# A nanobody against a charged face of a Vibrio regulator

This site crowds lysines and arginines together with acidic side chains and offers little exposed hydrophobic surface. A binder has to pair with charges of both signs while making up for the water it displaces. The target is a helix-turn-helix transcriptional regulator from Vibrio, and the binder is a nanobody. The structures here are computed, not measured, so every effect on binding is a prediction.

Target sequence: MSISAKRIKEARMRLGLTQSALGKLLGLNESAASSRINHYEKARHCPPFEFMEKLSRESNTPISCFYESDDTLVEIIQIVHNLPHSKKELILSVLLELNEREKEQKNSNEI

Starting nanobody: QVQLVESGGGLVQAGGSLRLSCAASESTDSIYFMGWFRQAPGPEREFVATIKWDLGTKYYRNSVKGRFTISRDNAKNTVYLQMNNMKPEDTAVYYCAAERLSSSSGEGDFDYWGQGTQVTVSS

Predicted starting complex, target first:
Amino acid sequence: MSISAKRIKEARMRLGLTQSALGKLLGLNESAASSRINHYEKARHCPPFEFMEKLSRESNTPISCFYESDDTLVEIIQIVHNLPHSKKELILSVLLELNEREKEQKNSNEI
Amino acid sequence: QVQLVESGGGLVQAGGSLRLSCAASESTDSIYFMGWFRQAPGPEREFVATIKWDLGTKYYRNSVKGRFTISRDNAKNTVYLQMNNMKPEDTAVYYCAAERLSSSSGEGDFDYWGQGTQVTVSS
């Protein structure tokens, strides 16, 4: 399964939309909206990057998330994306501290 | 092949509550999404709520947020929909639906569908 196909479906679920409604939101022809979205979500067609950019904006989802295979990392990125810059800086400092502790613990266990 | 069996539908007064259940016939280990759609008179089934199975992330149609709660019991391979403060517009046939991680074909939104259970909200 294409990573982007999986992530498109997740973004549609976050928006609470049917395949038809998503296609209309993204400017697809009304008569083809449902089938075009279904084909992207089933990985039958590779969507053009312009489609992914619009979906990213409309779903408030960083474009990188659509190409990330790690489900936990996607969830982390989405939560952090919606935070003010000051909170992102705080999260980064916490993550840097955790990373240093993990390095120290790993070195200790390898002894 | 997953078989889905819904229960808990029926008649309820406006403002009332119902709880739907959907049991899967086999282990849900390979399930990607499991949840609920509904169909009133019209061309297609409406999304209501789903759970993404790996992390338990819950998704809702905007019109039901705050009134409906989806939940699961992994030990029973079952998903639930608690429907509170129900409105006449919630009247529909409610379908349980599931999608596997490996799905790459098919014309439908989800891979597997239950037979549906009628929910009617009287004013």
């Amino acid at each position: 399964m294409s990573i982007s196909a999986k992530r498109i479906k997740e973004a549609r679920m976050r928006l609470g939309l049917t395949q038809s409604a998503l296609g209309k939101l993204l400017g697809l022809n009304e008569s083809a909206a449902s089938s075009r979205i279904n084909h992207y979500e089933k990985a039958r067609h590779c969507p053009p990057f312009e489609f992914m950019e619009k979906l990213s904006r409309e779903s408030n989802t960083p474009i990188s998330c659509f190409y990330e295979s790690d489900d936990t990392l996607v969830e982390i990125i989405q939560i952090v994306h919606n935070l003010p810059h000051s909170k992102k800086e705080l999260i980064l400092s916490v993550l840097l501290e955790l990373n240093e502790r993990e390095k120290e613990q790993k070195n200790s266990n390898e002894i | 092949q997953v078989q889905l069996v819904e229960s808990g539908g029926g008649l309820v007064q406006a403002g009332g509550s119902l709880r739907l259940s959907c049991a899967a016939s086999e282990s849900t280990d390979s399930i990607y999404f499991m949840g609920w759609f509904r169909q009133a008179p019209g061309p297609e089934r409406e999304f209501v709520a789903t759970i993404k199975w790996d992390l338990g992330t819950k998704y809702y149609r905007n019109s039901v947020k705050g009134r409906f709660t989806i939940s699961r019991d992994n030990a029973k391979n079952t998903v639930y929909l608690q429907m509170n403060n129900m409105k006449p517009e919630d009247t529909a046939v409610y379908y349980c639906a599931a999608e596997r991680l490996s799905s790459s074909s098919g014309e439908g939104d989800f891979d597997y569908w239950g037979q549906g259970t009628q929910v009617t909200v009287s004013s």

Numbering runs sequentially along each chain, without an antibody scheme. Each mutant is built on and compared with the reference, the best design so far.

At the start, the nanobody's CDR1 lies against target K6, K9, E10 and M13. CDR2 reaches from E10, M13 and R14 to D71 and E75, while CDR3 meets K9, R12, N38, K42 and R44.

## CDR1, CDR2 and the helical face

K52→Y in CDR2 ranks far lower than the starting design. The lysine sits near the like charge of target R7, but packs on E10 and forms salt bridges with E10 and D71. Tyrosine cannot supply that positive charge, a likely reason for the drop, although the mutant has no reliable pose to inspect.

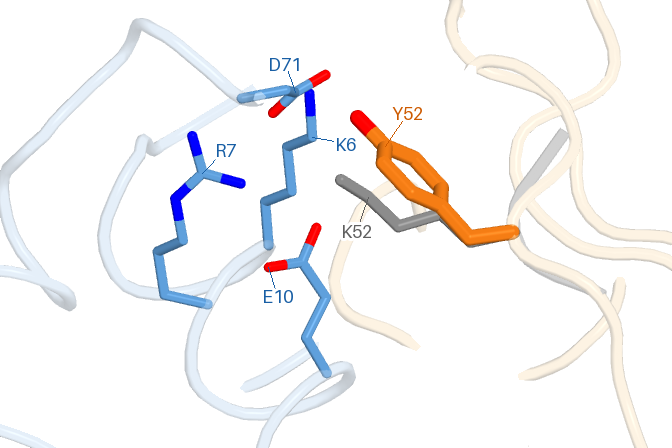
K52→Y laid onto the earlier pose near K6, R7, E10 and D71, with the old side chain gray, the new one orange and target residues blue. These views use one predicted model apiece and draw its polar contacts as dashes; some don't hold up in repeat predictions, and the text doesn't count them.

With Y32→G in CDR1 and E99→R in CDR3, predicted binding is sharply reduced. Y32 packs and hydrogen-bonds at target K6 and E10, and E99 pairs with target K9 and K42. Removing the ring and reversing the charge could each do harm, and the pair yields no dependable complex.

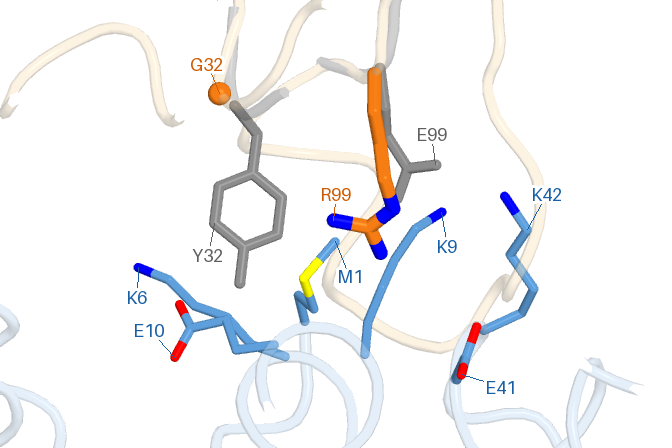
Y32→G and E99→R laid onto the earlier pose near K6, K9, E10 and K42.

T57→Y in CDR2 makes a poorer predicted binder. Threonine only grazes target E75, and with tyrosine the binding mode becomes uncertain. So faint an original contact does little to explain the loss.

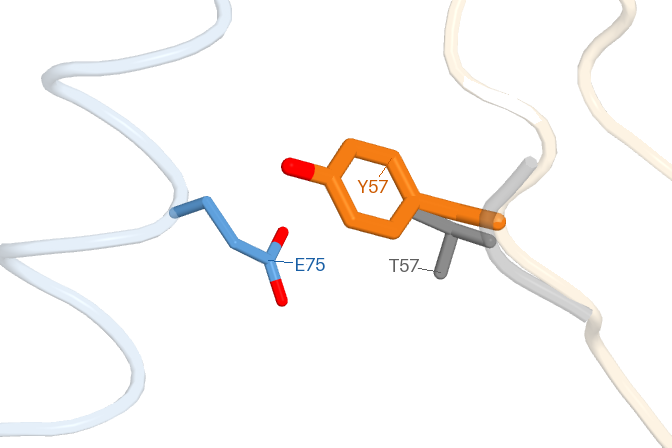
T57→Y beside target E75.

L55→I, also in CDR2, leaves predicted binding essentially unchanged. Leucine rests against target D71 and E75, whereas isoleucine reaches only D71, and binder Y32 loses its hydrogen bond to the K6 backbone. Either aliphatic shape seems acceptable, and the reference keeps leucine.

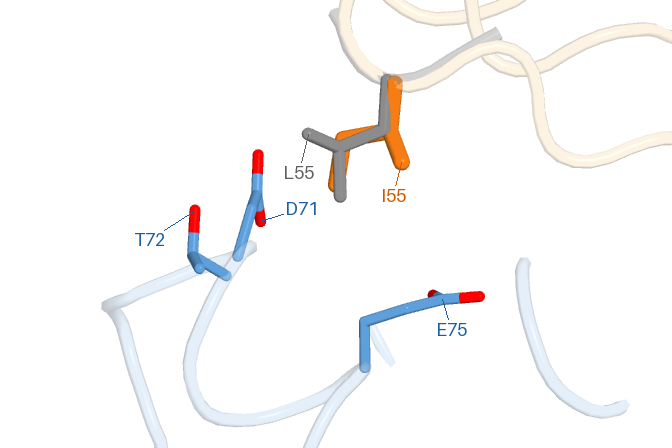
L55→I near target D71, T72 and E75.

The CDR2 mutant Y59→L ranks worse. Tyrosine lies across target M13 and R14, and a flat ring suits both a methionine and an arginine. Leucine may cover them less well, but its placement is unresolved. The starting design remains the reference.

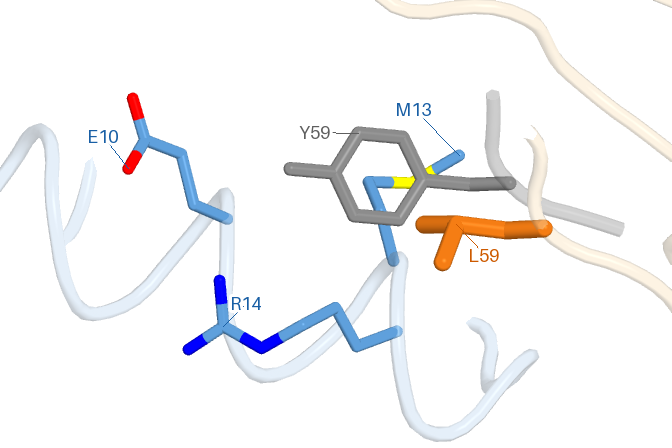
Y59→L near target E10, M13 and R14.

## The loops around D71, K42 and R12

D54→S in CDR2 together with S103→Y in CDR3 ranks far higher. Serine replaces a carboxylate that sits close to the acidic target D71, turning a likely repulsion into a hydrogen bond. Where S103 only brushes target M1 and K42, tyrosine packs against M1, A5, K6, K42 and A43 and hydrogen-bonds to the S2 backbone.

Nearby, binder Y32 trades its bond to the K6 backbone for one to R7, and binder E99 and R100 engage K6. Binder G106 loses its bond to N38, and F110 its packing on K9. Both mutations make chemical sense, but their shares of the gain cannot be separated. This mutant becomes the reference.

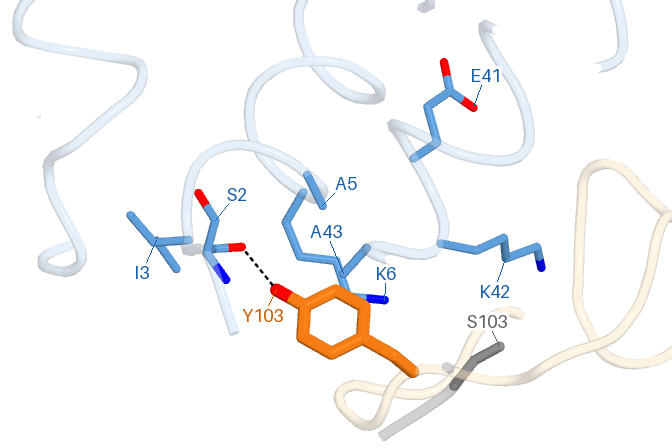
S103→Y among target S2, A5, K6, K42 and A43.

Predicted binding is reduced by Y103→H with D111→Q, both in CDR3. The smaller histidine makes only glancing contact with target M1 and K42, and glutamine gives up the aspartate's salt bridge to K42. Binder Y32 returns to the K6 backbone, while the new E99 and R100 bonds to K6 disappear. Lost packing, lost charge or both could be responsible.

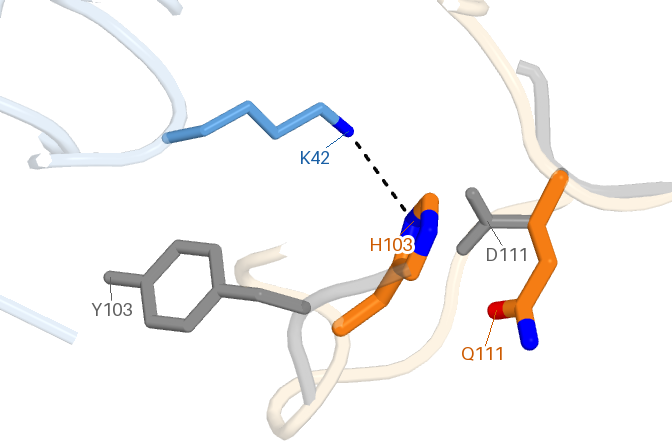
Y103→H and D111→Q near target K42, with the old binder laid onto the new pose.

Y59→M in CDR2 with E107→N in CDR3 ranks lower. Methionine still packs on target M13 and R14. Asparagine loses the backbone hydrogen bond that E107 makes to target N38 and only skims N38 and R44. That weaker attachment may matter, but so may the missing ring.

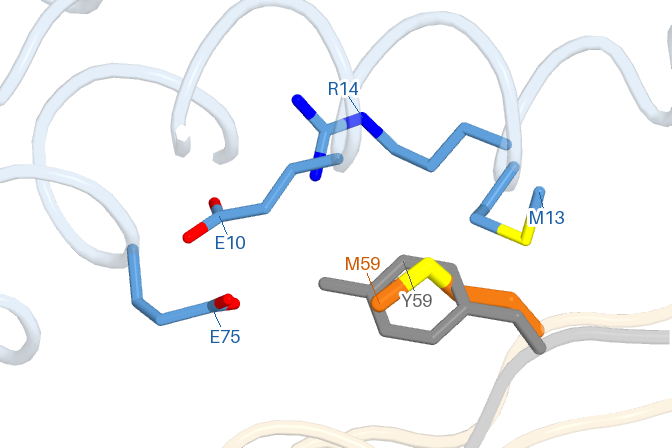
Y59→M near target E10, M13, R14 and E75.

D109→N in CDR3 gives a poorer predicted binder. Although close to the acidic target E41, the aspartate forms salt bridges with K9 and R12, packs on Q19 and bonds through its backbone to K9 and K42. Asparagine retains only a light touch on K9, and binder E99, R100 and Y103 also shed contacts. New bonds from framework N62 to the target L15 and G16 backbone do not compensate. Since the side chains are nearly the same size, charge is probably what counts.

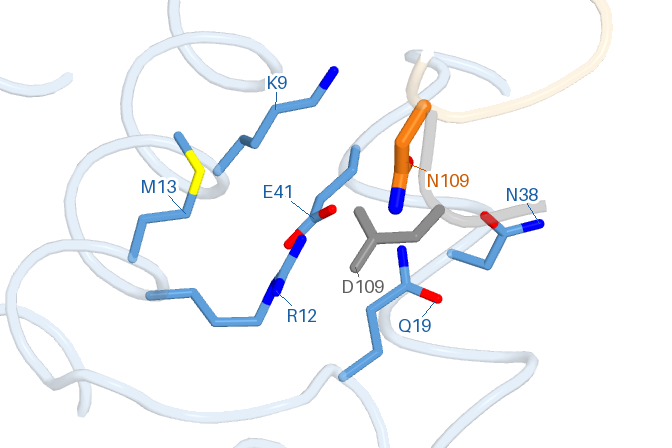
D109→N near target K9, R12, Q19 and E41.

## The acidic patch and M13

L55→D ranks far worse, and no trustworthy pose emerges. Leucine packs against target D71 and E75, so aspartate would bring a negative charge up to an acidic patch. Repulsion would explain why this mutation is costly while isoleucine is tolerated.

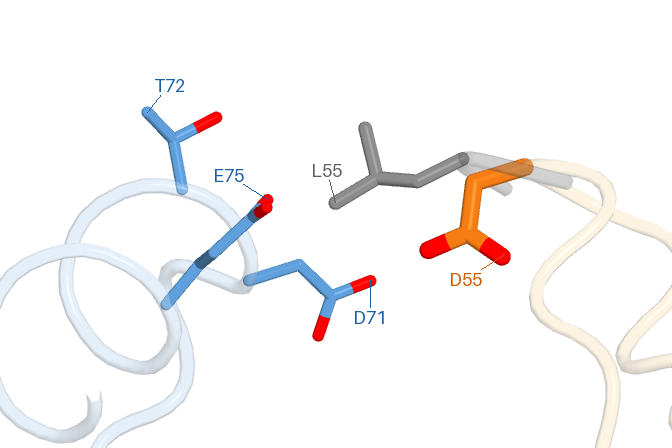
L55→D near target D71, T72 and E75.

T50→S in CDR2 with F110→M in CDR3 ranks level with the reference and is not carried forward. Serine keeps threonine's packing on target M13. Methionine exchanges phenylalanine's packing on M13 for marginal contact with K9 and M13, suggesting some latitude on this side of the patch.

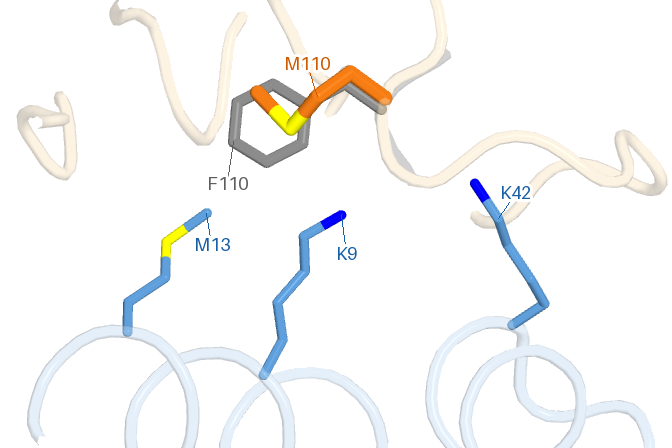
F110→M near target K9, M13 and K42.

For K52→G, predicted binding is greatly reduced. Glycine removes the side chain that bridges target E10 and D71, and the model settles on no clear complex. Neither a large neutral residue nor the smallest one substitutes for lysine, which points to its charge and reach.

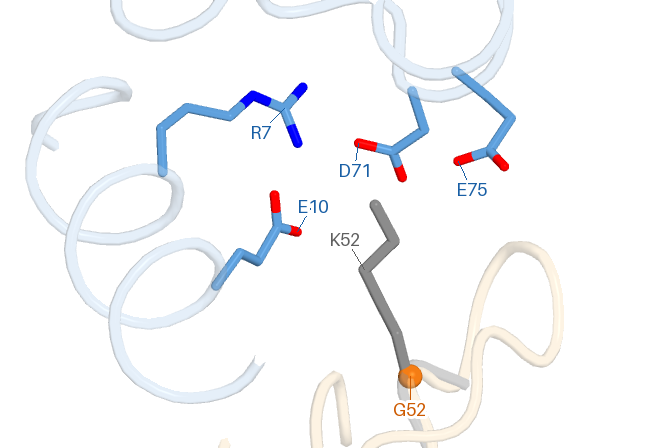
K52→G near target R7, E10, D71 and E75.

The CDR3 pair S105→Y and F110→W ranks lower. Tyrosine keeps the serine's backbone hydrogen bond to target R44 and adds packing on it, while tryptophan packs on K9 in place of M13. The extra bulk may fit poorly, but the contacts do not identify a cause.

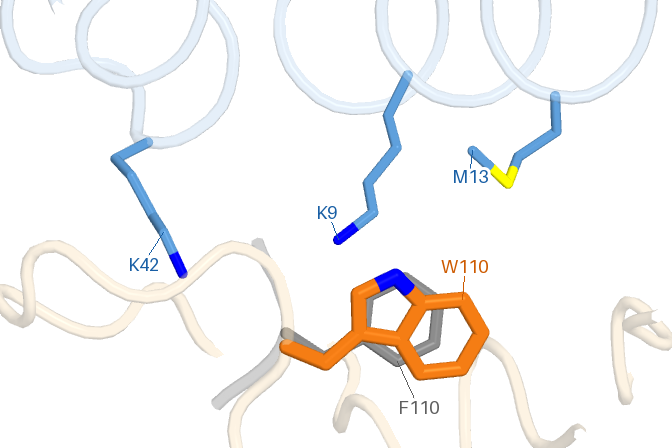
F110→W near target K9, M13 and K42.

## CDR3 and its neighboring loops

R100→G in CDR3 leaves the ranking about the same. This position hydrogen-bonds to target K6 through its backbone, which glycine does too. Binder T50 loses its packing on M13 at no evident cost. The arginine side chain appears dispensable, though the reference retains it.

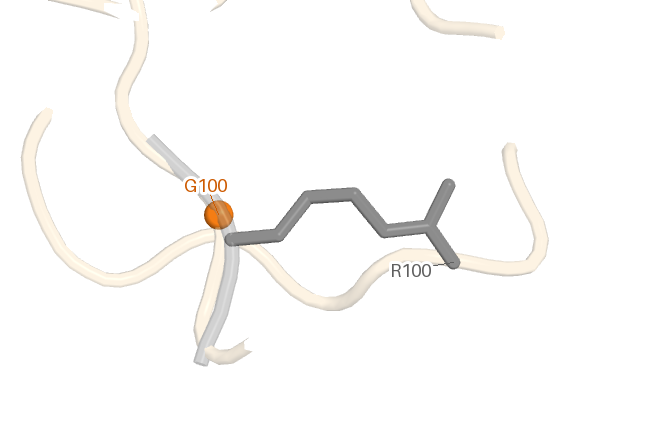
R100→G, with no target residue close enough to be drawn.

With D109→E, predicted binding is improved. Glutamate keeps the salt bridge to target R12, the packing on Q19 and the backbone bond to K9, and it remains near E41. The K9 salt bridge and the K42 backbone bond go, as does binder F110's packing on M13. In exchange, binder Y32 hydrogen-bonds to D71, and N62 to the L15 and G16 backbone.

The longer side chain may let the nanobody settle differently while holding R12. The N62 bonds alone cannot explain the gain, because they also appear with D109→N. This mutant is the new reference.

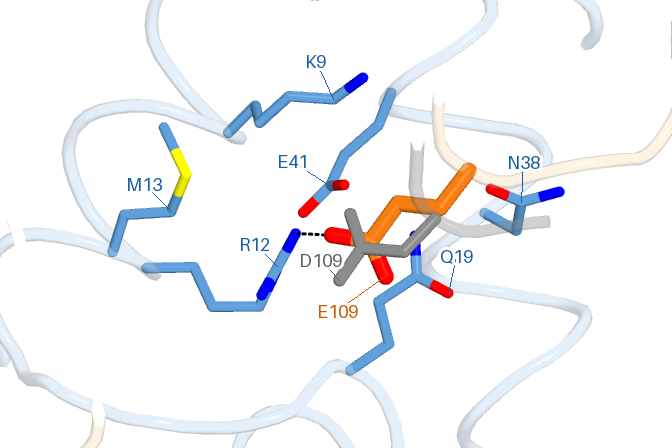
D109→E near target K9, R12, Q19 and E41.

S54→N with Y59→V, both in CDR2, is a much poorer predicted binder. The mutations replace the serine bonded to target D71 and the ring covering M13 and R14, and the resulting pose is unreliable. The drop fits the other replacements of Y59, but asparagine may contribute.

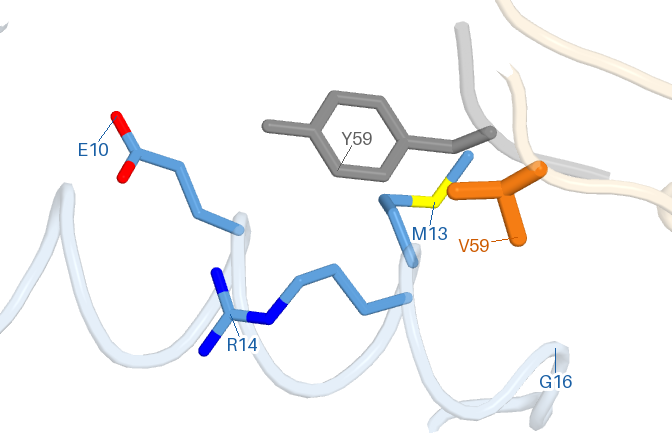
Y59→V near target E10, M13, R14 and G16.

F33→Y in CDR1 ranks far lower. The ring still packs on target K9, E10 and M13, and tyrosine adds hydrogen bonds to E10 and the K6 backbone. Binder S104 gains packing on K42, while Y103 loses M1. These contacts do not account for so large a drop. One possibility is that burying the hydroxyl costs more than its bonds return.

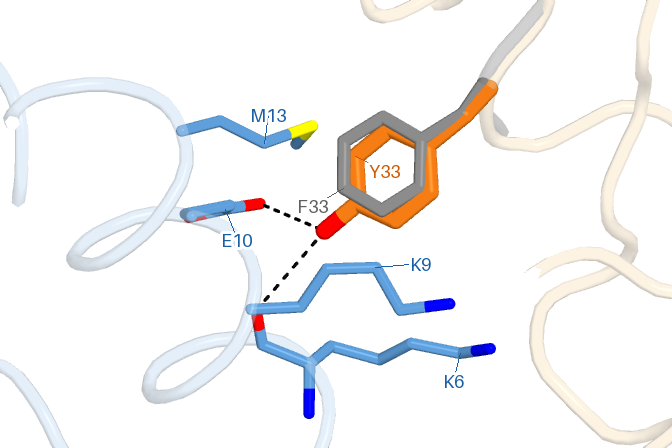
F33→Y against target K6, K9, E10 and M13.

Predicted binding holds steady with G106→A in CDR3. Glycine's backbone bonds to target K42 and R44, and alanine keeps only the bond to R44. The loop seems to tolerate a methyl group, but the reference stays as it is.

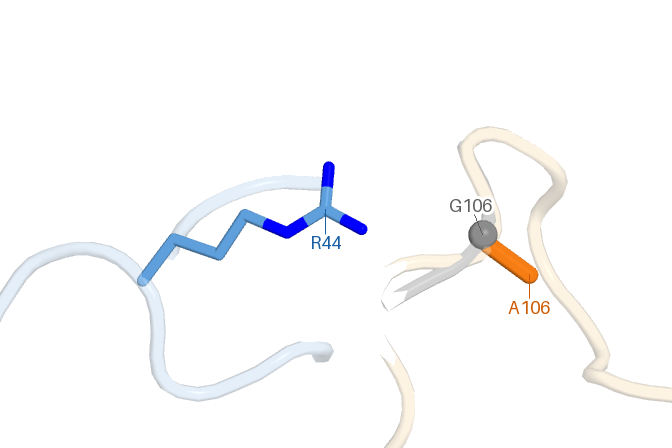
G106→A beside target R44.

S54→I in CDR2 with S105→G in CDR3 ranks worse. Glycine preserves the backbone bond to target R44, whereas isoleucine cannot make serine's hydrogen bond to D71 and finds no lasting contact. Binder K52 switches its D71 salt bridge to E75, and Y103 leaves M1. Weaker pairing with D71 is a plausible cause, though added flexibility from glycine could also matter.

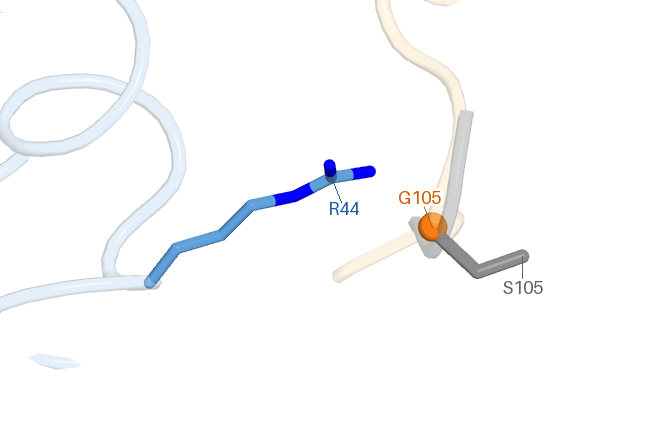
S105→G beside target R44.

## What this target wants from a binder

The best design carries D54→S, S103→Y and D109→E. It ranks far higher than the start, and its interface is modeled with confidence.

Final nanobody: QVQLVESGGGLVQAGGSLRLSCAASESTDSIYFMGWFRQAPGPEREFVATIKWSLGTKYYRNSVKGRFTISRDNAKNTVYLQMNNMKPEDTAVYYCAAERLSYSSGEGEFDYWGQGTQVTVSS

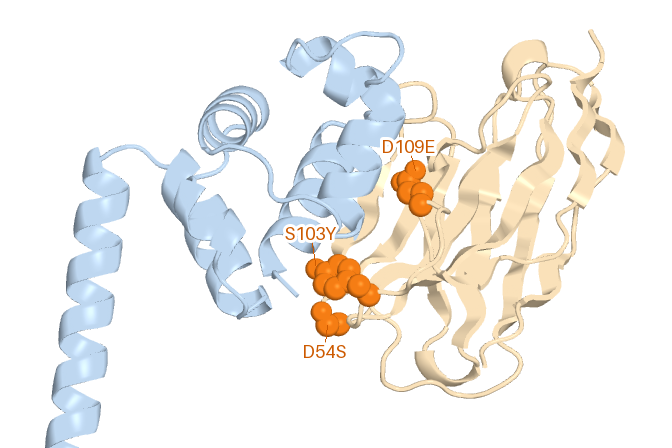
The whole final complex, with the target pale blue, the binder pale orange and the side chains that differ from the start as orange spheres.

The predictions favor matching charge patch by patch. On the acidic side, they prefer lysine at binder position 52 to bridge target E10 and D71, a small hydrogen-bond donor at 54 and an aliphatic residue at 55. On the basic side, they prefer a carboxylate at 109 facing R12, with glutamate ahead of aspartate. Binder E99, E107 and D111 also pair with basic residues, though none is tested alone.

Aromatic rings supply much of the packing: binder F33 and Y59 around target M13, Y32 beside K6, and Y103 against the target's N-terminus and K42. Support for Y32, S54 and Y103 comes from paired mutations. Binder positions 100, 105 and 106 bond through the backbone, and 100 and 106 accept small side chains.

The predictions argue against an acid facing D71 and E75, neutralizing position 52 or 109, replacing the ring at 59, and tyrosine at 33 or 57. Additional hydrogen bonds or packing do not by themselves make a better predicted binder.